# A minibinder against an archaeal SCP2 domain

The starting design was a helical minibinder of 77 residues, set against an SCP2 sterol-binding domain-containing protein from a Candidatus Lokiarchaeota archaeon. All structures here were computed, and every verdict on binding came from a prediction about the interface, not from a measurement.

Target sequence: MDKTGLVDPKARGFAGLIKSIMEPLNENLEFKEKFKTLDRKFLINASNLNHAAFISVNHGILKVESVPNKPESNLKKKMIGWDGYLSMDSQIFLALAMNRISIVGIGIKWLLRKVKMRGILKLLSLLSIFEFLKN

Starting binder sequence: SEELATRLQREMAKAFKAGDEKKAIEIASTPELVKEAQRLLGIDDTEGLSQPSRDYIQFLKIKIGKNLKKFFKKFIL

Co-folded model of the target and the binder:
């Protein structure tokens, strides 16, 4: 439940890109069956851009909304209620997309706090969801 | 400039449509297109964009989706 009004049903900016990647899963019957008992919320933030993607999977229905990421306090768990959190600069997202950064490189950026993760066990559910994305 | 980014987007799209994924990634990784990708990742509306820009966004969607999957498999597990 969004008690603050910060979660915007219009998936603005970066959240719109994430929405276009993920919401087609709602047409996949196998996805809906596998996650019909799941109730999880995730936040993926592009820290140098203006919006985070708020991803909710509730009983087989996936929805992507946006949260303005400035001030950064908008992204706190107590403000918007995510279970798993991932944040990085868009350059790191692009380096991943272009296969220009290794797992070791990501680990270094995590240690330097340039990649931030919270609720890591909960993020494993997000991996299971991502496995339904087309290659 | 803008003309350079447009030309590079066209060449990237041509390579990607031809199945030359390695060349498409090489072009997309140029500093000019990386800067353009950061801008495109932040916009709300793609309807006013040129066709080369829309093609580049589609390429980015595919690559981000594919490589987020790989990231979680390798880094989290």
């Amino acid at each position: 439940m969004d008690k603050t009004g910060l979660v915007d049903p219009k998936a603005r900016g970066f959240a719109g890109l994430i929405k276009s990647i993920m919401e087609p899963l709602n047409e996949n019957l196998e996805f809906k069956e596998k996650f019909k008992t799941l109730d999880r919320k995730f936040l993926i933030n592009a820290s140098n851009l203006n919006h985070a993607a708020f991803i909710s999977v509730n009983h087989g229905i996936l929805k992507v909304e946006s949260v303005p990421n400035k001030p950064e306090s908008n992204l706190k768990k107590k403000m918007i209620g995510w279970d798993g959190y991932l944040s990085m600069d868009s350059q790191i997202f692009l380096a991943l997309a272009m296969n220009r950064i290794s797992i070791v490189g990501i680990g270094i950026k995590w240690l330097l706090r340039k990649v931030k993760m919270r609720g890591i066990l909960k993020l494993l559910s997000l991996l299971s969801i991502f496995e339904f994305l087309k290659n | 400039s803008e003309e350079l980014a447009t030309r590079l987007q066209r060449e990237m799209a041509k390579a990607f449509k031809a199945g030359d994924e390695k060349k498409a990634i090489e072009i997309a990784s140029t500093p000019e297109l990386v800067k353009e990708a950061q801008r495109l990742l932040g916009i709300d509306d793609t309807e006013g964009l040129s066709q080369p820009s829309r093609d580049y966004i589609q390429f980015l969607k595919i690559k981000i989706g594919k490589n987020l999957k790989k990231f979680f498999k390798k880094f989290i597990l």

The binder's fourth helix lay along a largely hydrophobic surface running from the target's Leu17 and Ile21 to its Trp110 and Met117. The third helix met the target's Leu94, the second rested on its Met98, and the binder's Asp44 formed a salt bridge with its Arg12. All mutations were made in the binder.

## 1. Lysine in place of Phe71

Phe71, in the fourth helix, packed against the target's Leu86, Leu96 and Ile106. Lysine in its place seemed to leave predicted affinity intact, and the starting design was retained. The lysine still touched the target's Leu96 and hydrogen-bonded to the backbone of its Ile101, which may have offset the lost packing.

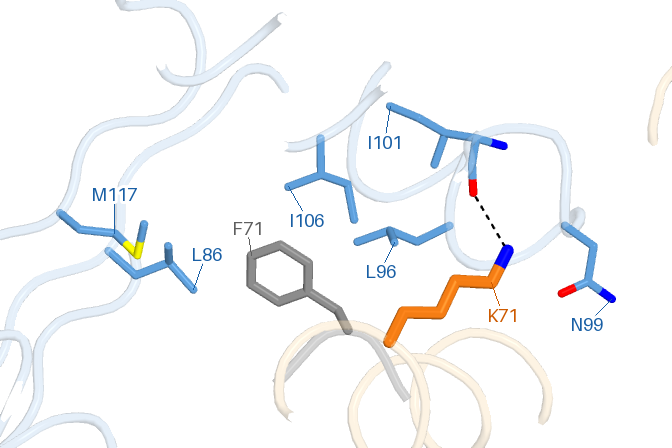
Lysine (orange) in place of Phe71 (gray), with the target's Leu86, Leu96, Ile101 and Ile106 in blue. Here and below, any dashes link polar atoms that lie close in one sampled model; the text counts only contacts that most of the models share.

## 2. Glutamine in place of Gly42

Gly42, in the third helix, only grazed the target's Gly13, Phe14 and Leu49. The glutamine variant, set against the starting design, was a stronger predicted binder and became the best design so far. Gln42 packed on the target's Leu49 and hydrogen-bonded to its Asn50. A flexible side chain with a polar tip probably reached partners that glycine could not.

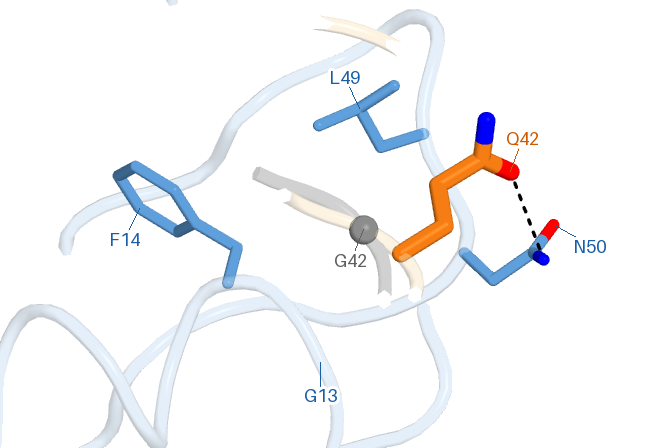
Glutamine in place of Gly42, with the target's Gly13, Phe14, Leu49 and Asn50.

## 3. Serine in place of Lys70

Lys70, in the fourth helix, brushed the target's Asn99. For the serine variant, the interface was predicted to bind no differently, and the mutation was set aside. Serine made no lasting contact, so apparently neither side chain contributed much.

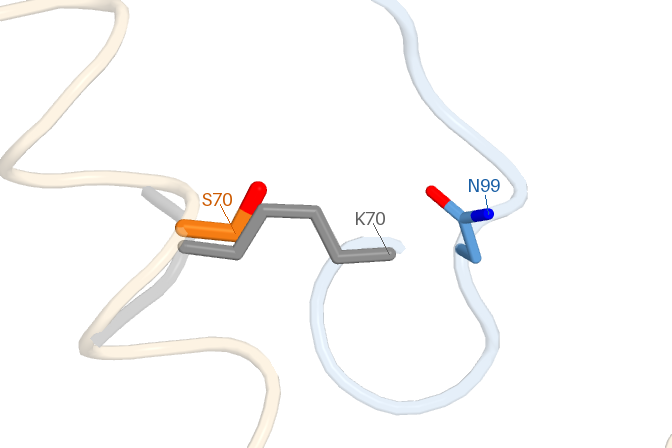
Serine in place of Lys70, with the target's Asn99.

## 4. Isoleucine in place of Val34, leucine in place of Lys69 and serine in place of Lys70

Val34, in the third helix, scarcely reached the target's Leu94, and Lys70 lay near its Asn99. Lys69 packed on the target's Phe130 and Glu131 and hydrogen-bonded to its Asn135 and Leu133 backbone. In the triple variant, predicted recognition of the target improved over the best design so far, and all three mutations were carried forward.

Ile34 packed on the target's Leu94, and Leu69 on its Leu126, Leu127 and Phe130, while Ser70 stayed clear. Since serine alone had made little difference, the added hydrophobic packing was the likelier cause, but neither Ile34 nor Leu69 was tested separately.

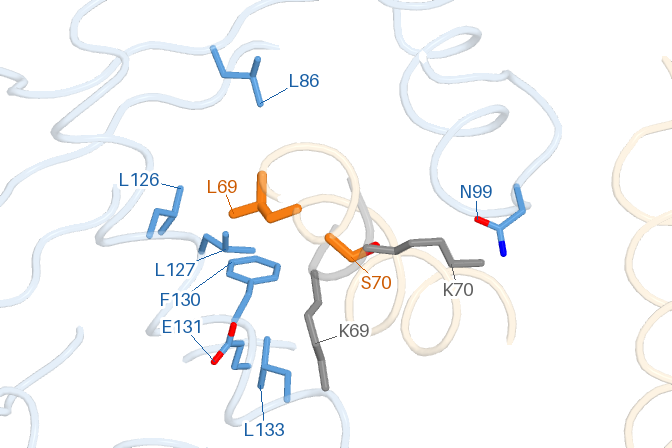
Leucine in place of Lys69 and serine in place of Lys70, with the target's Asn99, Leu126, Leu127, Phe130 and Glu131.

## 5. Alanine in place of Gly65

Gly65, in the fourth helix, lightly touched the target's Ile21, Phe130 and Leu133. The alanine variant seemed, in the model, to bind about as strongly as the best design so far and was not kept. Its methyl group met the target's Leu133, suggesting room for a small side chain but little reward.

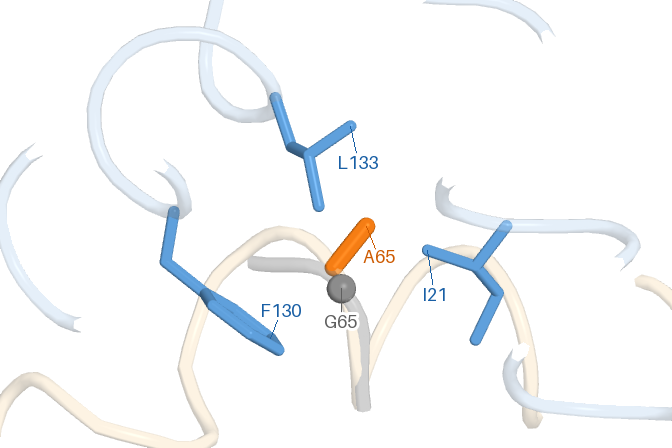
Alanine in place of Gly65, with the target's Ile21, Phe130 and Leu133.

## 6. Tyrosine in place of Phe75

Phe75, late in the fourth helix, packed on the target's Ile106, Gly107, Trp110 and Met117. Put simply, tyrosine was predicted to make the binder stick less tightly, so phenylalanine stayed. Tyr75 left that patch for the target's Ile103. Burying a hydroxyl without a hydrogen-bond partner is costly, which may have driven the ring out.

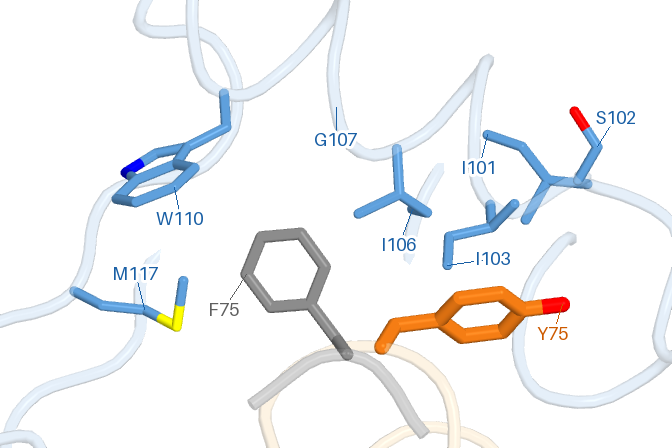
Tyrosine in place of Phe75, with the target's Ile103, Ile106, Gly107, Trp110 and Met117.

## 7. Glycine in place of Ala28

Ala28, in the second helix, rested on the target's Met98. Glycine seemed to preserve computed affinity and was not adopted. It hardly touched the methionine, implying that this small contact was dispensable, although a regained hydrogen bond from the binder's Ser29 to the target's Arg100 may have compensated.

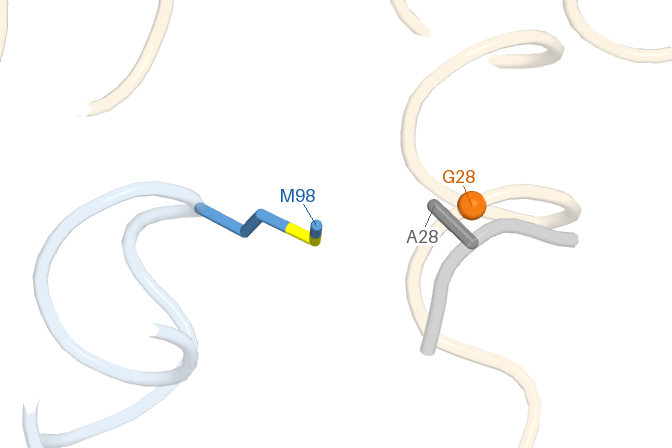
Glycine in place of Ala28, with the target's Met98.

## 8. Phenylalanine in place of Lys74

Lys74, in the fourth helix, packed on the target's Ile103. The phenylalanine variant, set against the best design so far, was a weaker predicted binder and was dropped. The ring found only the same isoleucine. Some packing shifted elsewhere, but the contacts did not clearly explain the decline.

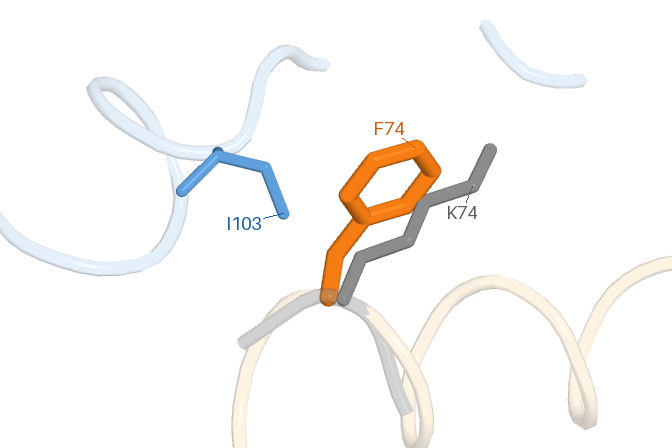
Phenylalanine in place of Lys74, with the target's Ile103.

## 9. Phenylalanine in place of Gln42

Gln42 lay against the target's Leu49 and hydrogen-bonded to its Asn50. For the phenylalanine variant, the interface was predicted to bind far worse, and glutamine remained. The binder could not be placed reliably, so any explanation was tentative. Losing the hydrogen bond seemed insufficient, since glycine had also lacked it; the rigid ring may have been too bulky.

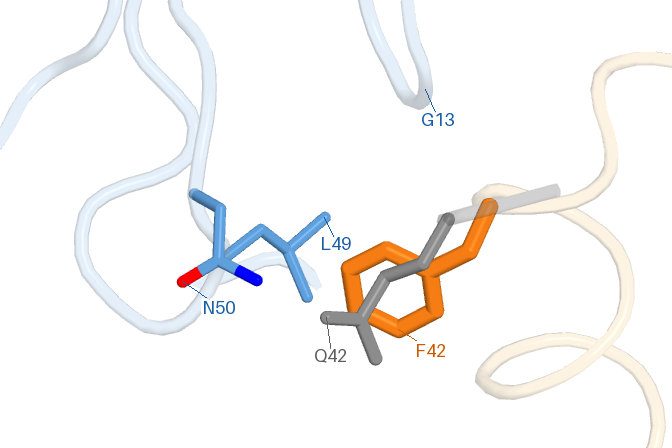
Phenylalanine in place of Gln42, with the target's Gly13, Leu49 and Asn50.

## 10. Phenylalanine in place of Gly65

Gly65 faced the target's Ile21, Phe130 and Leu133 with little contact. In the phenylalanine variant, modelled recognition was poorer than in the best design so far, and glycine was retained. The ring packed on all these residues, but the binder's Ile34 lost the target's Leu94, and its Gln38 lost a hydrogen bond to the target's Ser90. A gap that accepted alanine was perhaps too narrow to take a ring without disturbing the fit.

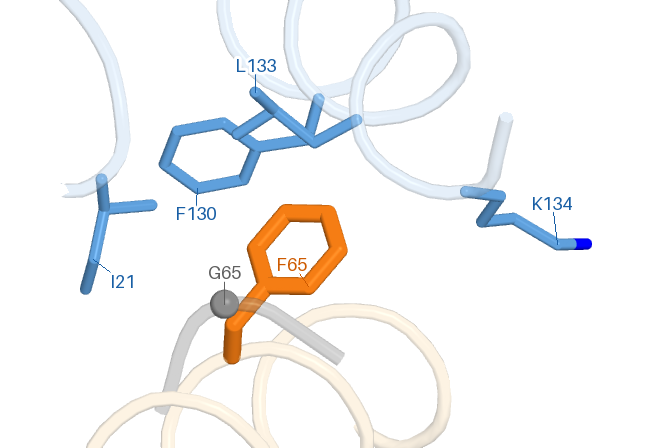
Phenylalanine in place of Gly65, with the target's Ile21, Phe130, Leu133 and Lys134.

## 11. Lysine in place of Asn67

Asn67, in the fourth helix, packed on the target's Ala97 and hydrogen-bonded to its backbone. The lysine variant appeared, by prediction, to bind less strongly than the best design so far and was discarded. Lys67 packed on the target's Leu96 and Ala97 but hydrogen-bonded to its Asn99 instead. A short amide probably suited the nearby backbone better than a long, charged chain.

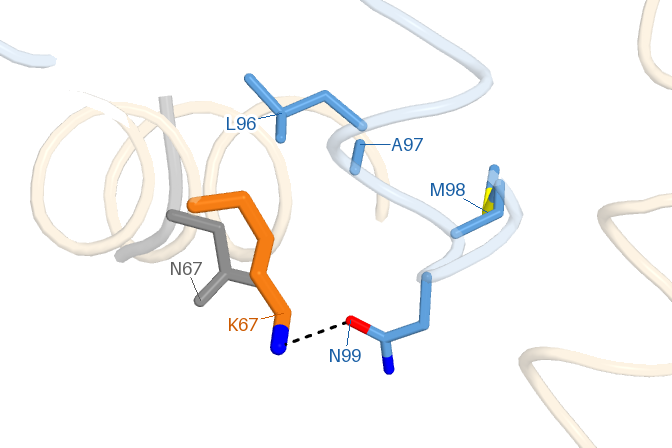
Lysine in place of Asn67, with the target's Leu96, Ala97, Met98 and Asn99.

## 12. Methionine in place of Leu68

Leu68, in the fourth helix, packed on the target's Phe93. With methionine, the binder was expected to stick just as before, and leucine stayed. Met68 kept the same contact, as suited a hydrophobic side chain of similar size.

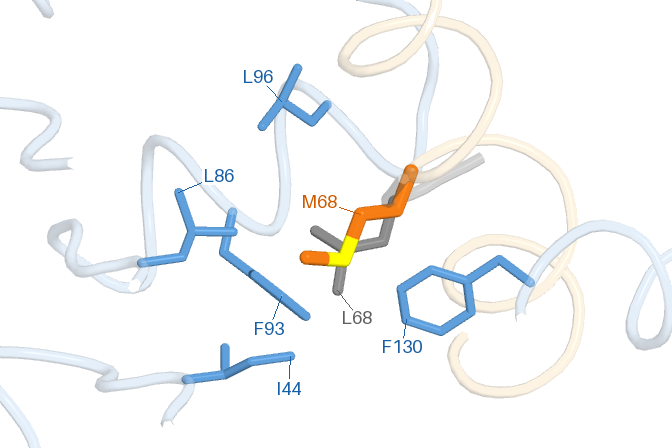
Methionine in place of Leu68, with the target's Leu86, Phe93, Leu96 and Phe130.

## 13. Methionine in place of Gln38

Gln38, in the third helix, hydrogen-bonded to the target's Ser90 and packed on its Gln91. Methionine seemed to diminish predicted affinity and was not kept. It preserved the packing but lost the hydrogen bond, suggesting that this polar spot favored a polar partner.

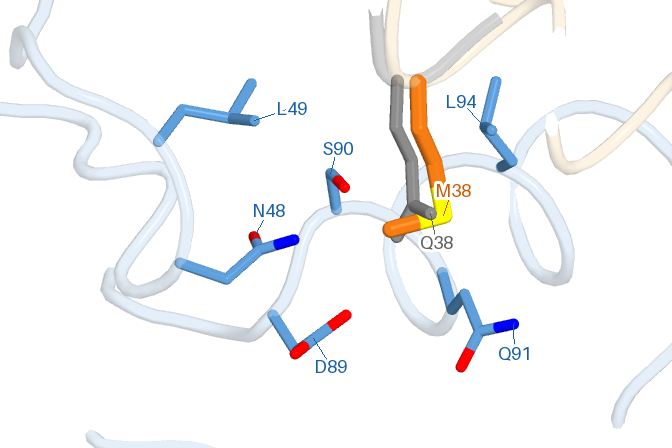
Methionine in place of Gln38, with the target's Ser90, Gln91 and Leu94.

## 14. Phenylalanine in place of Lys61

Lys61, in the fourth helix, lay across the target's Leu17, Ser20 and Ile21, hydrogen-bonding to the serine. The phenylalanine variant, set against the best design so far, was a far stronger predicted binder and replaced it.

Phe61 settled among the target's Phe14, Ile18, Ile21 and Phe130, a hydrophobic cluster well suited to an uncharged ring. The whole binder shifted: its Phe16 reached the target's Lys134, its Gln38 switched its hydrogen bond from the target's Ser90 to Gln91, and its Ile34 left the target's Leu94. The gain probably reflected both the buried ring and the new pose.

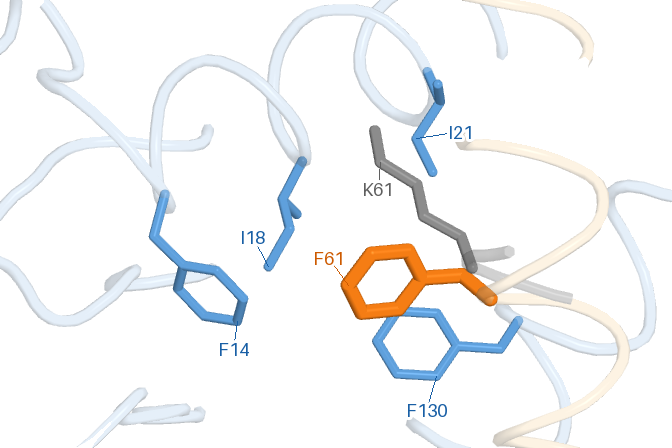
Phenylalanine in place of Lys61, with the previous binder overlaid on the new pose and the target's Phe14, Ile18, Ile21 and Phe130.

## 15. Serine in place of Ile43, alanine in place of Gln58 and alanine in place of Gly65

Ile43, in a loop, grazed the target's Gly13, and Gly65 grazed its Leu127 and Phe130. Gln58, in the fourth helix, packed on the target's Ile21 and Leu133 and hydrogen-bonded to the latter's backbone. For the triple variant, the interface was computed to bind about the same, and none of the mutations was kept.

Ser43 remained marginal, Ala58 kept the packing without the hydrogen bond, and Ala65 met the target's Leu127. The binder's Asp44 lost its salt bridge to the target's Arg12, while its Glu21 gained one to the target's Lys134. Gains and losses may have cancelled.

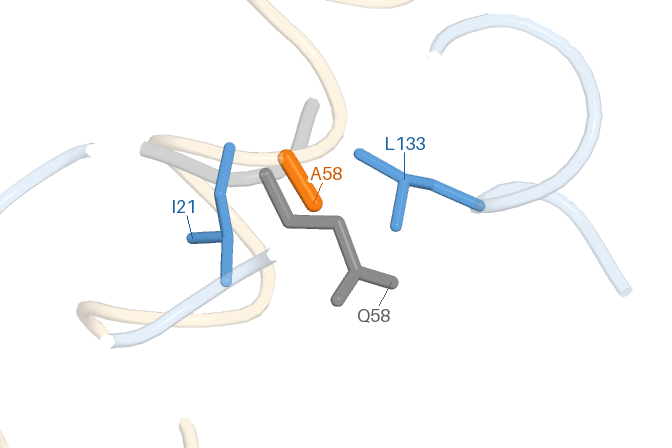
Alanine in place of Gln58, with the target's Ile21 and Leu133.

## 16. Arginine in place of Leu68

In the shifted pose, Leu68 sat among the target's Leu86, Leu96, Ile106 and Leu127. In the arginine variant, predicted recognition was far poorer than in the best design so far, and leucine was retained. Arg68 held no stable contact. Methionine had been tolerated in the earlier pose, so the likely cause was a long, charged side chain facing a hydrophobic pocket.

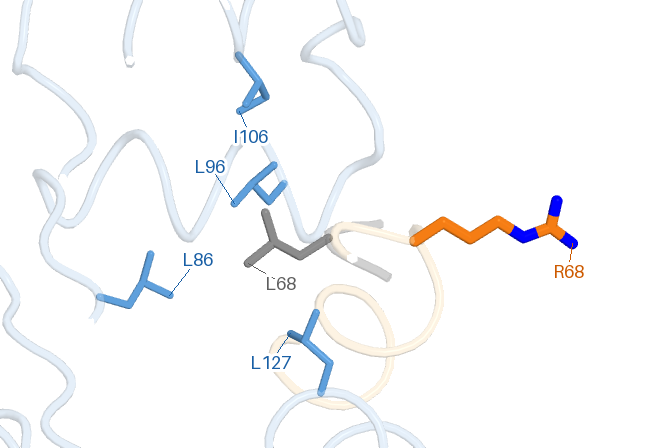
Arginine in place of Leu68, with the target's Leu86, Leu96, Ile106 and Leu127.

## What the predictions favor for this target

The best design overall was design 14, carrying Ile34, Gln42, Phe61, Leu69 and Ser70. Its interface was modelled with confidence, and it was predicted to bind far better than the starting design.

Final binder sequence: SEELATRLQREMAKAFKAGDEKKAIEIASTPELIKEAQRLLQIDDTEGLSQPSRDYIQFLFIKIGKNLLSFFKKFIL

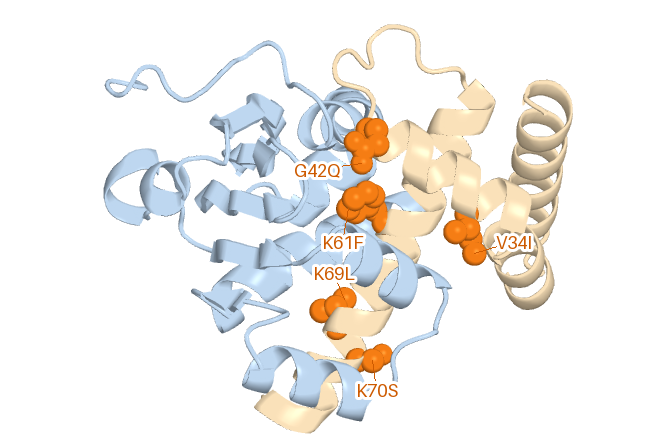
The final complex, with the target in pale blue, the binder in pale orange and the side chains that differ from the start as orange spheres.

The predictions favored a hydrophobic face on the binder's fourth helix, above all an aromatic ring at position 61 and an uncharged, leucine-like side chain at 68. The binder's Leu69, Phe71, Phe72 and Ile76 extended that face over the target's Trp110, Ile120 and Leu127, although position 71 had tolerated lysine before the pose shifted. On the third helix, the binder's Leu41 packed against the target's Phe14, Leu17, Leu49 and Leu94.

Around this core, the predictions favored amides: glutamine at binder positions 38 and 42 and asparagine at 67. These preferences were all found in the earlier pose, and Gln42 was not among the final model's firm contacts. Positions 28 and 70 tolerated smaller residues, and 65 suited glycine or alanine.

The changes to avoid were a charge like arginine's at binder position 68, methionine at 38, lysine at 67, tyrosine at 75 and phenylalanine at 42, 65 or 74. Added bulk appeared to pay only where the target offered both hydrophobic partners and room to receive it.